# Design review: an antibody Fv against ribosomal silencing factor RsfS

The starting design is an antibody Fv that sits with loops from both chains against RsfS, a ribosomal silencing factor from Synergistales. All structures here are computed, so every effect on binding is a prediction and not a measurement.

Target sequence: MNILKEDLVRRYGWIPKVLASKKAKDIISIDISEVSGFADVFFITSSISDAHMKALLDIVTEALDERHVEYIVEGKNSNLWRLIDCGDVIIHIFSSEGREFYNLERIWGDAPQLQYDEDGEILSTASVC

Starting design: VH: EVQLVQSGAEVKKPGASVKVSCKASGYTSLLVLMHWVRQAPGQGLEWIGYIFLFNGDTTYRRKFQGRVTMTADTSTSTVYMELSSLRSEDTAVYYCARVSLSSGAFDYWGQGTLVTVSS VL: DVQVTQSPSSLSASVGDRVTITCRSSQSLSESLASNLFSWYLHKPGKAPQLLIYEASKRASGVPDRFSGSGSGTDFTLTISSLQPEDFATYYCQQQYPDYSTFGQGTKVEIK

Predicted starting complex, target first:
């Protein structure tokens, strides 16, 4: 059973907000709980430069440190793809070229995905009056 | 540290199939692509394809399309490569290899599995 | 399929010599992707291949300073500045693409 939107926001909603506070681009989440035995959620975002990629990694790991969450960083100095493995949640930071090359969104195209706005809030799909 | 341990050597007759396993340990083994590469005697390294461990998504080199099947068992962190309709030119050492995000390259390799196809 | 052409196919050299191996891909990616996804490996009989250089020019952990990589686009070079007895091996370049990966034919380096 996939994660309810309300539970996702309660448990993990701080992640897209931290990313958005550093101007991360194209923030999404992918609910992999039905297809993975080891993790529940991916967060995926794009950086605009190598310096920005490092800044995004730093602010997320700083927030994890403050929350006393254990994590592993992979690709700390990669120009294409860095990730932070928190166990239940995995946060992926890509360059634009790296995101297109590895294309995790296509590979997980059947899993539920949410988009986040510039404030780190879930994008509304409600009809505009 | 990441370790990749492969199944033992195999001797097969032409027309048979072989299934080689590759078990990963020491990491969250499910986040990266697992590649298969072979080396026939006196030849260079030849890429076969990859499997994405999360969902079993595969991509095969065209020359192996239709003869190779890669699968994953996420509960045991093990991937398998099965090659069917074996012929003598399939005699090779078969390696699994894992991409590290730190390098973007194949920095973790299994010890290799010798598959001998003899008539 | 796309080929990566590696040269020379073999060479003999003495300890202390400078060795240069080149690779040229028949198809390019963007310069950024090409360099970021280009690597060099060392392979000795009976052992698994070992990563030497990644991202065209970065040394993998534990790789001595005498190994250096350079190049971009379609042309890449591995240099061993002062050949040592343990450097006797076959060397392979590799270019990754979205749907496949390609190794060069290999360069066997013999120490004489």
């Amino acid at each position: 059973m996939n994660i309810l939107k309300e539970d996702l926001v309660r448990r993990y909603g701080w992640i897209p907000k931290v990313l958005a506070s550093k101007k991360a681009k194209d923030i999404i989440s992918i609910d992999i709980s039905e297809v993975s035995g080891f993790a529940d959620v991916f967060f995926i975002t794009s950086s605009i430069s190598d310096a920005h990629m490092k800044a995004l990694l730093d602010i997320v790991t700083e927030a994890l440190d403050e929350r006393h969450v254990e994590y592993i960083v992979e690709g700390k100095n990669s120009n294409l793809w860095r990730l932070i493995d928190c166990g239940d949640v995995i946060i992926h930071i890509f360059s634009s070229e790296g995101r297109e090359f590895y294309n995790l969104e296509r590979i997980w195209g059947d899993a539920p995905q949410l988009q986040y706005d510039e404030d780190g809030e879930i994008l509304s799909t409600a009809s505009v009056c | 540290e990441v370790q990749l341990v492969q199944s033992g050597a195999e001797v097969k007759k032409p027309g048979a199939s072989v299934k080689v396993s590759c078990k990963a340990s020491g990491y969250t083994s499910l986040l990266v692509l697992m590649h298969w590469v072979r080396q026939a005697p006196g030849q260079g390294l030849e890429w076969i394809g990859y499997i994405f461990l999360f969902n079993g998504d595969t991509t095969y080199r065209r020359k192996f399309q239709g003869r190779v099947t890669m699968t994953a068992d996420t509960s045991t962190s093990t991937v398998y490569m099965e090659l069917s309709s074996l012929r003598s030119e399939d005699t090779a050492v078969y390696y699994c290899a894992r991409v590290s995000l730190s390098s973007g390259a194949f920095d973790y390799w299994g010890q290799g599995t010798l598959v001998t196809v003899s008539s | 399929d796309v080929q990566v052409t590696q040269s020379p196919s073999s060479l003999s050299a003495s300890v202390g010599d400078r060795v240069t191996i080149t690779c040229r891909s028949s198809q390019s990616l963007s310069e950024s992707l090409a360099s970021n996804l280009f690597s060099w490996y060392l392979h000795k009989p009976g052992k698994a291949p070992q990563l030497l250089i990644y991202e065209a020019s970065k040394r993998a952990s534990g790789v001595p300073d005498r190994f250096s990589g350079s190049g971009s686009g379609t042309d890449f070079t591995l240099t061993i500045s002062s050949l040592q007895p343990e450097d006797f091996a076959t060397y392979y370049c590799q270019q990754q693409y979205p749907d496949y990966s390609t190794f060069g034919q290999g360069t066997k380096v013999e120490i004489k």

Numbering runs sequentially along each chain. Heavy-chain L30, L31, F52, F54 and N55 cover a hydrophobic patch of target F38, F42, L83, I90, L104, I107 and W108, while heavy-chain L101 lies against target E74, W81 and L83. Light-chain L33, L37 and P98 gather around target F101, flanked by hydrogen bonds to target E97 and N79.

## 1. Light-chain Y97→R

With light-chain Y97→R, the modelled interface deteriorates. Either side chain only grazes target F101, but the heavy chain loses packing against target F42, W108 and E74. The local contacts do not explain these losses.

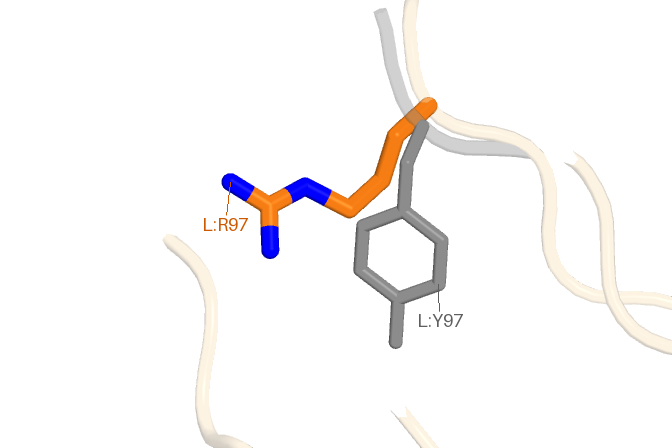
Light-chain Y97→R with the old binder laid onto the new pose, old side chain gray and new orange; target residues, blue in other close-ups, are too distant to draw. Each close-up shows one of several predicted models, with close polar atoms joined by dashes; the text counts only contacts that most of the models share.

## 2. Heavy-chain L30→T and V99→L, light-chain Y97→G

Combining heavy-chain L30→T and V99→L with light-chain Y97→G comes out behind in the prediction. The smaller T30 gives up most of leucine's packing on target F38, while L99 and G97 merely brush target Y102 and F101, respectively. Light-chain S30 and N36 also lose their hydrogen bonds to target E97 and N79.

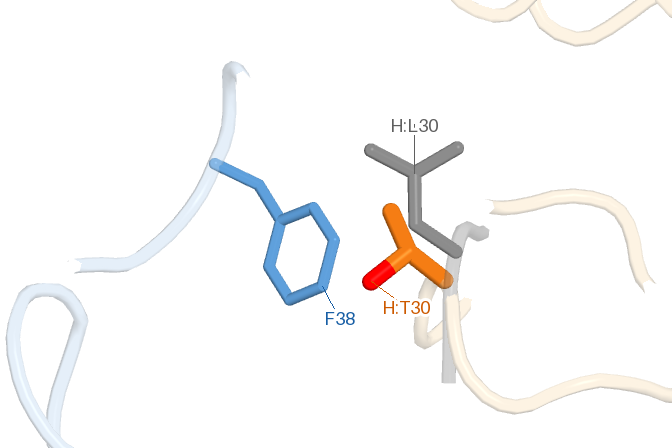
Heavy-chain L30→T beside target F38.

## 3. Heavy-chain L30→T and V99→L

Heavy-chain L30→T and V99→L, without the light-chain edit, come out far behind in the prediction. L30 rests on target F38 in the working design, and V99 has no stable contact. The edited Fv cannot be placed reliably, leaving the size of the drop unexplained.

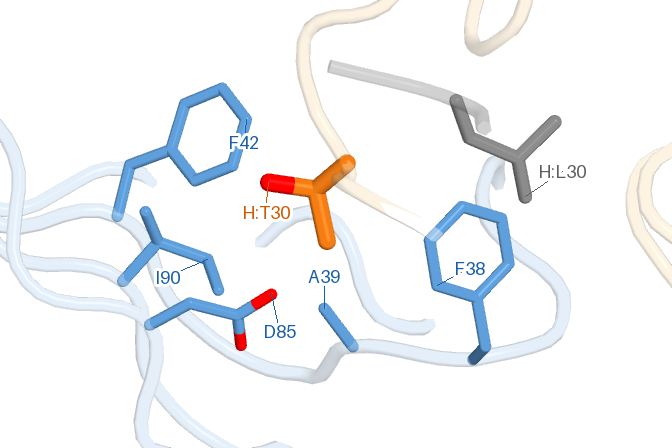
Heavy-chain L30→T among target F38, F42, D85 and I90.

## 4. Heavy-chain L101→E

Heavy-chain L101→E makes the modelled interface deteriorate sharply. Leucine lies against target E74, W81 and L83, whereas the glutamate design has no dependable pose. A negative charge probably suits neither the nonpolar surface nor the neighbouring acid.

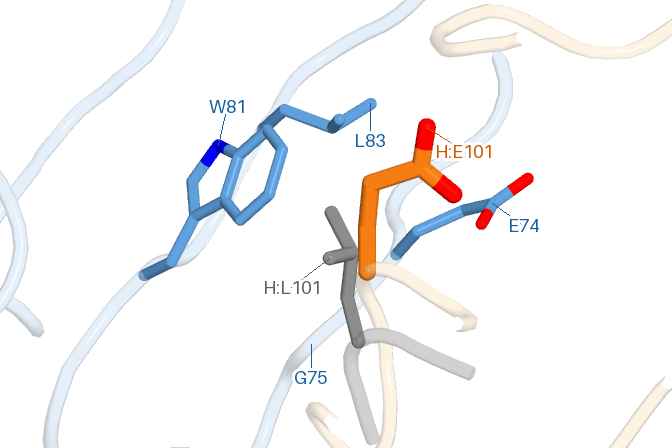
Heavy-chain L101→E with target E74, W81 and L83.

## 5. Light-chain S30→R and K58→S

The design with light-chain S30→R and K58→S falls far behind in the prediction. It replaces a serine that hydrogen-bonds to target E97 and a lysine that skims target N77 and N79. Arginine could in principle pair with that glutamate, but the pose is too uncertain to show it.

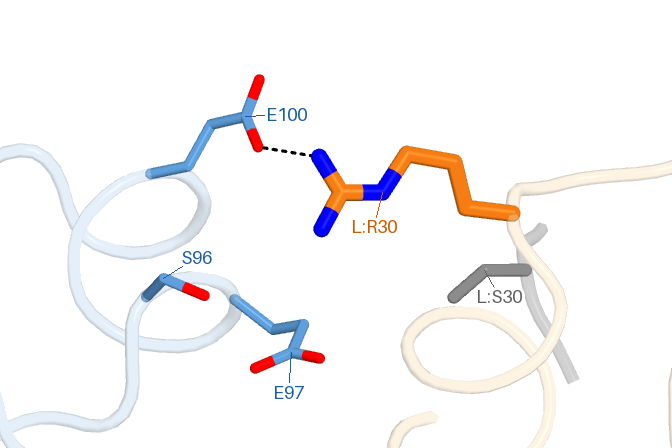
Light-chain S30→R near target S96, E97 and E100.

## 6. Heavy-chain G104→W, light-chain Q96→M

After heavy-chain G104→W and light-chain Q96→M, the modelled interface deteriorates severely. G104 has no lasting target contact and Q96 only brushes target F101, yet the new design finds no convincing position. Tryptophan's bulk may disturb the loop, though neither edit is isolated.

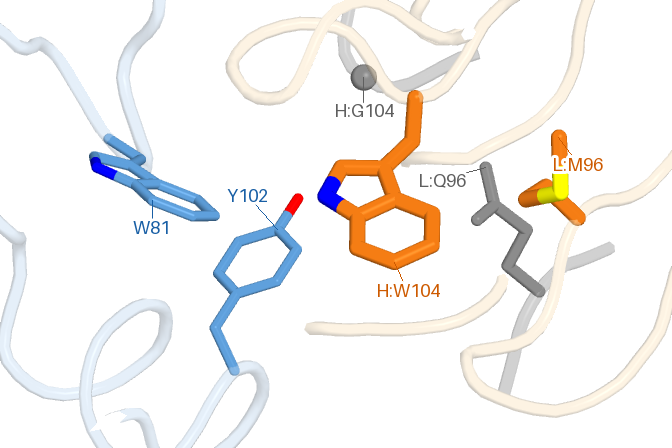
Heavy-chain G104→W and light-chain Q96→M with target W81 and Y102.

## 7. Light-chain P98→M

Light-chain P98→M lands far behind in the prediction. Proline sits against target F101, and with methionine the placement becomes unreliable. The rigid ring may both supply the contact and hold the loop in shape.

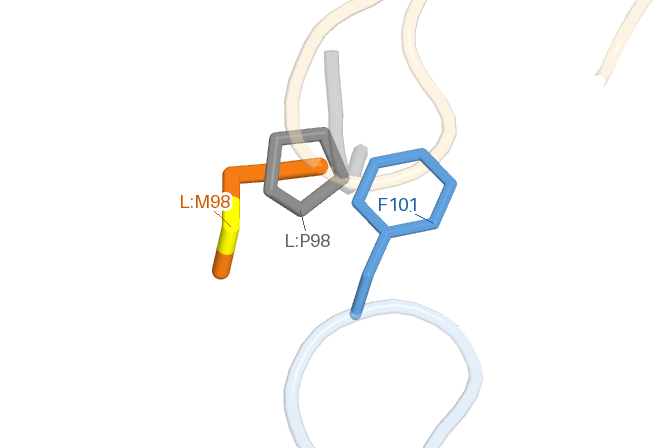
Light-chain P98→M beside target F101.

## 8. Heavy-chain Y27→A, L30→T and N55→F

With heavy-chain Y27→A, L30→T and N55→F, the modelled interface improves, and this becomes the working design. A27 gives up tyrosine's contact with target E74. T30 keeps target F38, reaches I90 and hydrogen-bonds to D85 through both backbone and side chain, the latter impossible for leucine. F55 trades a hydrogen bond to the target I107 backbone for packing on target F38, F42, I107 and W108. No single edit can take the credit, and the earlier T30 designs suggest that its value depends on its neighbours.

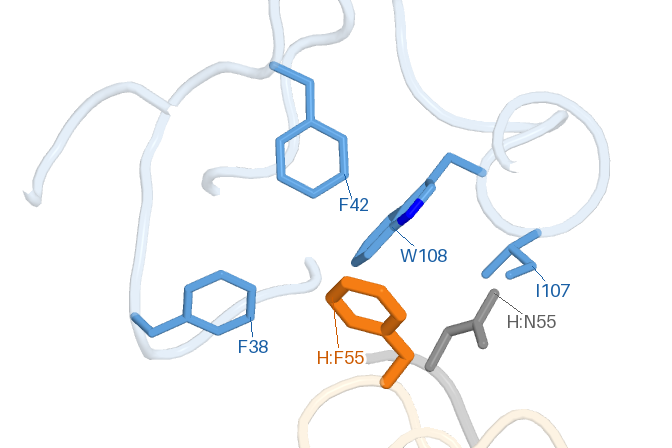
Heavy-chain N55→F among target F38, F42, I107 and W108.

## 9. Heavy-chain S29→N, light-chain L33→E and P98→A

Heavy-chain S29→N with light-chain L33→E and P98→A finishes far behind in the prediction, without a trustworthy pose. In the working design, S29 hydrogen-bonds to target E74, L33 lies against target L80, E97 and F101, and P98 also meets F101. Thinning that hydrophobic cover while bringing an acid near target E97 is a plausible cause.

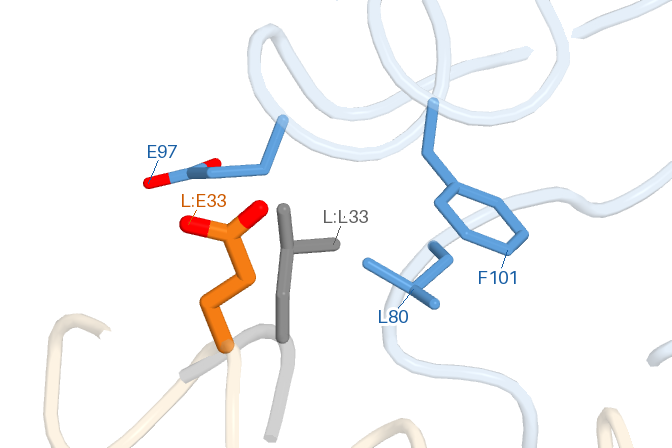
Light-chain L33→E with target L80, E97 and F101.

## 10. Heavy-chain F55→N, light-chain L37→I

When heavy-chain F55→N accompanies light-chain L37→I, the modelled interface deteriorates. N55 retains only target W108 from phenylalanine's broad footprint, although heavy-chain F54 regains that tryptophan too. I37, branched nearer its backbone, keeps target F101 but loses L80. Either loss could matter.

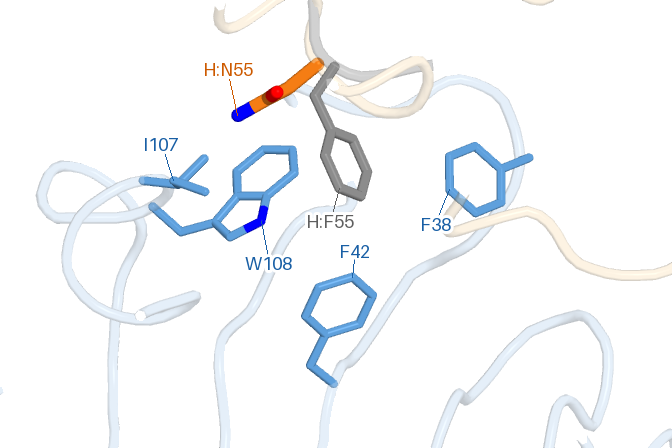
Heavy-chain F55→N among target F38, F42, I107 and W108.

## 11. Heavy-chain V99→L

Heavy-chain V99→L alone comes out ahead in the prediction and joins the working design. The longer side chain only just reaches target Y102, so the benefit may lie partly in nearby adjustments. Heavy-chain T30 shifts from target F38 to E74, gaining a backbone hydrogen bond, and heavy-chain V32 replaces L31 against target W81. The contrast with designs 2 and 3 suggests that background matters here too.

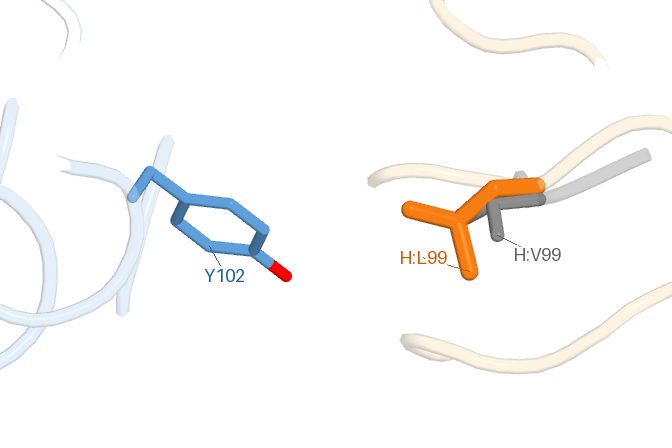
Heavy-chain V99→L beside target Y102.

## 12. Light-chain Y97→G

Light-chain Y97→G comes out about level in the prediction and is not kept. Glycine, like tyrosine, hardly meets target F101, suggesting that the ring adds little directly. Elsewhere, heavy-chain T30 gains target I72, while packing on target L83 and hydrogen bonds to target G75 and E97 drop away.

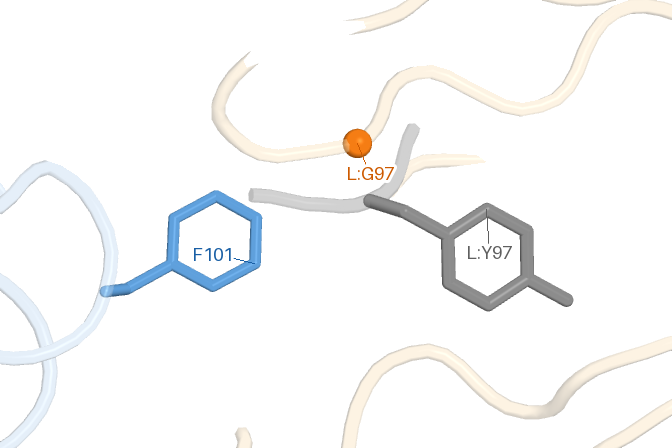
Light-chain Y97→G near target F101.

## 13. Heavy-chain F55→N and S102→E

Heavy-chain F55→N and S102→E together improve the modelled interface, and both carry forward. Where S102 hydrogen-bonds only to the target G75 backbone, E102 lies along target G75 and N77, bonding to the backbone of K76 and N77 and to the N77 side chain. A carboxylate is well suited to such a run of donors. N55 covers less hydrophobic surface but recovers its bond to the target I107 backbone, as heavy-chain F52 and F54 close on target W108. Glutamate may drive the gain, but it is not tested alone.

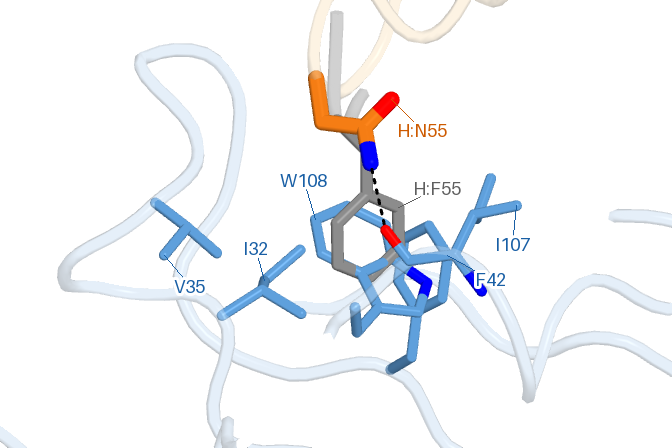
Heavy-chain F55→N with target I32, V35, F42, I107 and W108.

## 14. Heavy-chain E102→Q, light-chain S32→E

Heavy-chain E102→Q with light-chain S32→E leaves the prediction essentially unchanged, and the working design stands. Q102 preserves the packing and the bonds to the target K76 and N77 backbone, hinting that reach and hydrogen bonding matter more than charge. E32 puts a like charge near target E97, which serine only grazes, with no evident net cost.

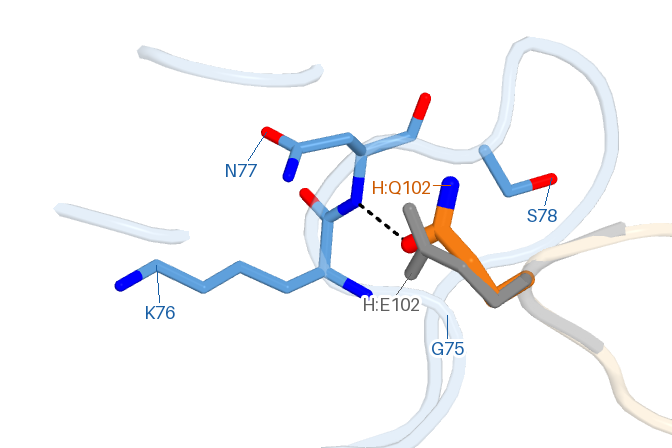
Heavy-chain E102→Q along target G75, K76, N77 and S78.

## 15. Heavy-chain T28→L and T30→V

With heavy-chain T28→L and T30→V, the modelled interface deteriorates greatly. Position 28 merely exchanges a faint contact with target I72 for one with F38. V30 resembles threonine in shape but lacks its hydroxyl, and the hydrogen bonds to target D85 and E74 disappear. That is the likelier cause, and a new salt bridge from heavy-chain R98 to target E74 does not compensate.

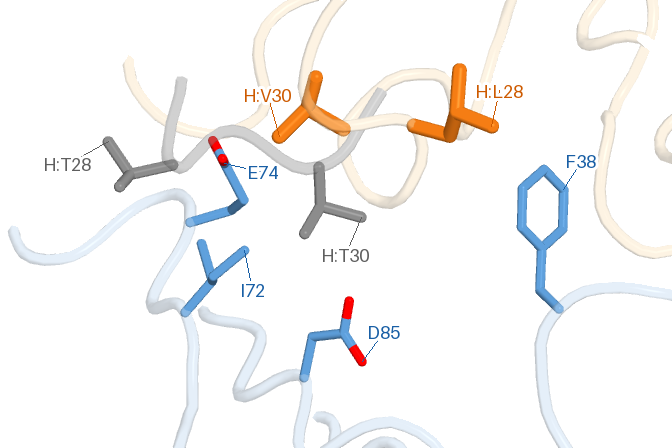
Heavy-chain T28→L and T30→V with target F38, I72, E74 and D85.

## 16. Heavy-chain F54→Y and E102→S, light-chain Y97→N

Heavy-chain F54→Y and E102→S with light-chain Y97→N come out far behind in the prediction. Y54 keeps target S36, F38, F42 and I90 but loses L83 and W108. The short S102 only skims the target loop, and N97 remains marginal at target F101. Heavy-chain T30 also lets go of target D85, so several losses probably contribute.

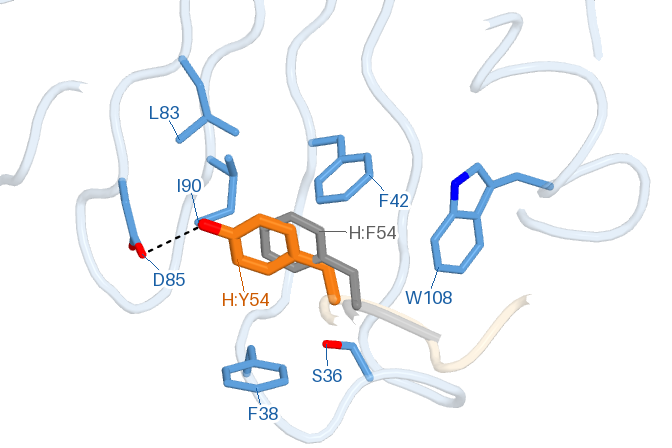
Heavy-chain F54→Y among target S36, F38, F42, L83, I90 and W108.

## The resulting design and what RsfS asks of a binder

Design 13 is the best overall, far ahead of the start in the prediction and with a confidently modelled interface. It carries heavy-chain Y27→A, L30→T, V99→L and S102→E. Heavy-chain position 55 is back to asparagine, and the light chain is unchanged.

Final design: VH: EVQLVQSGAEVKKPGASVKVSCKASGATSTLVLMHWVRQAPGQGLEWIGYIFLFNGDTTYRRKFQGRVTMTADTSTSTVYMELSSLRSEDTAVYYCARLSLESGAFDYWGQGTLVTVSS VL: DVQVTQSPSSLSASVGDRVTITCRSSQSLSESLASNLFSWYLHKPGKAPQLLIYEASKRASGVPDRFSGSGSGTDFTLTISSLQPEDFATYYCQQQYPDYSTFGQGTKVEIK

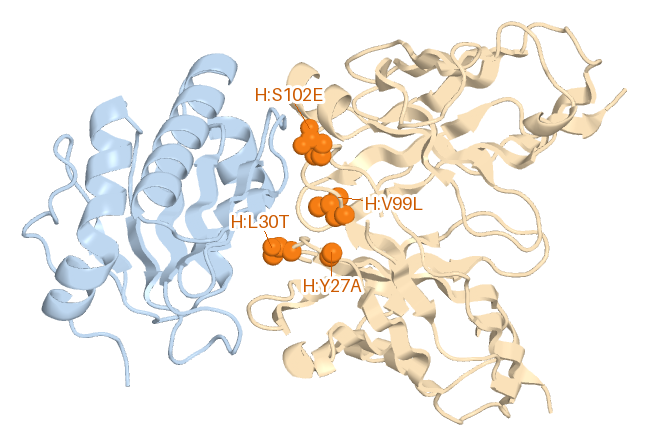
The final complex, with the target pale blue, the binder pale orange and side chains that differ from the start as orange spheres.

The predictions favor nonpolar side chains at the core of the interface. Heavy-chain F52 and F54 cover the patch around target F42 and W108, heavy-chain V32 and L101 meet target W81, and heavy-chain L99 reaches target Y102. Light-chain L33, L37 and P98 surround target F101, with the leucines also covering target L80.

Around this packing, they favor well-placed hydrogen bonds: a threonine at heavy-chain 30 for target D85 and E74, and a long acceptor, glutamate or apparently glutamine, at heavy-chain 102 for the target K76–N77 backbone. Heavy-chain 55 accommodates asparagine or phenylalanine, depending on the accompanying edits.

Single edits argue against glutamate at heavy-chain 101, methionine at light-chain 98 and arginine at light-chain 97. Less certainly, because the edits come in groups, the predictions disfavor valine at heavy-chain 30, tyrosine at heavy-chain 54, bulk at heavy-chain 104, arginine at light-chain 30 and an acid at light-chain 33.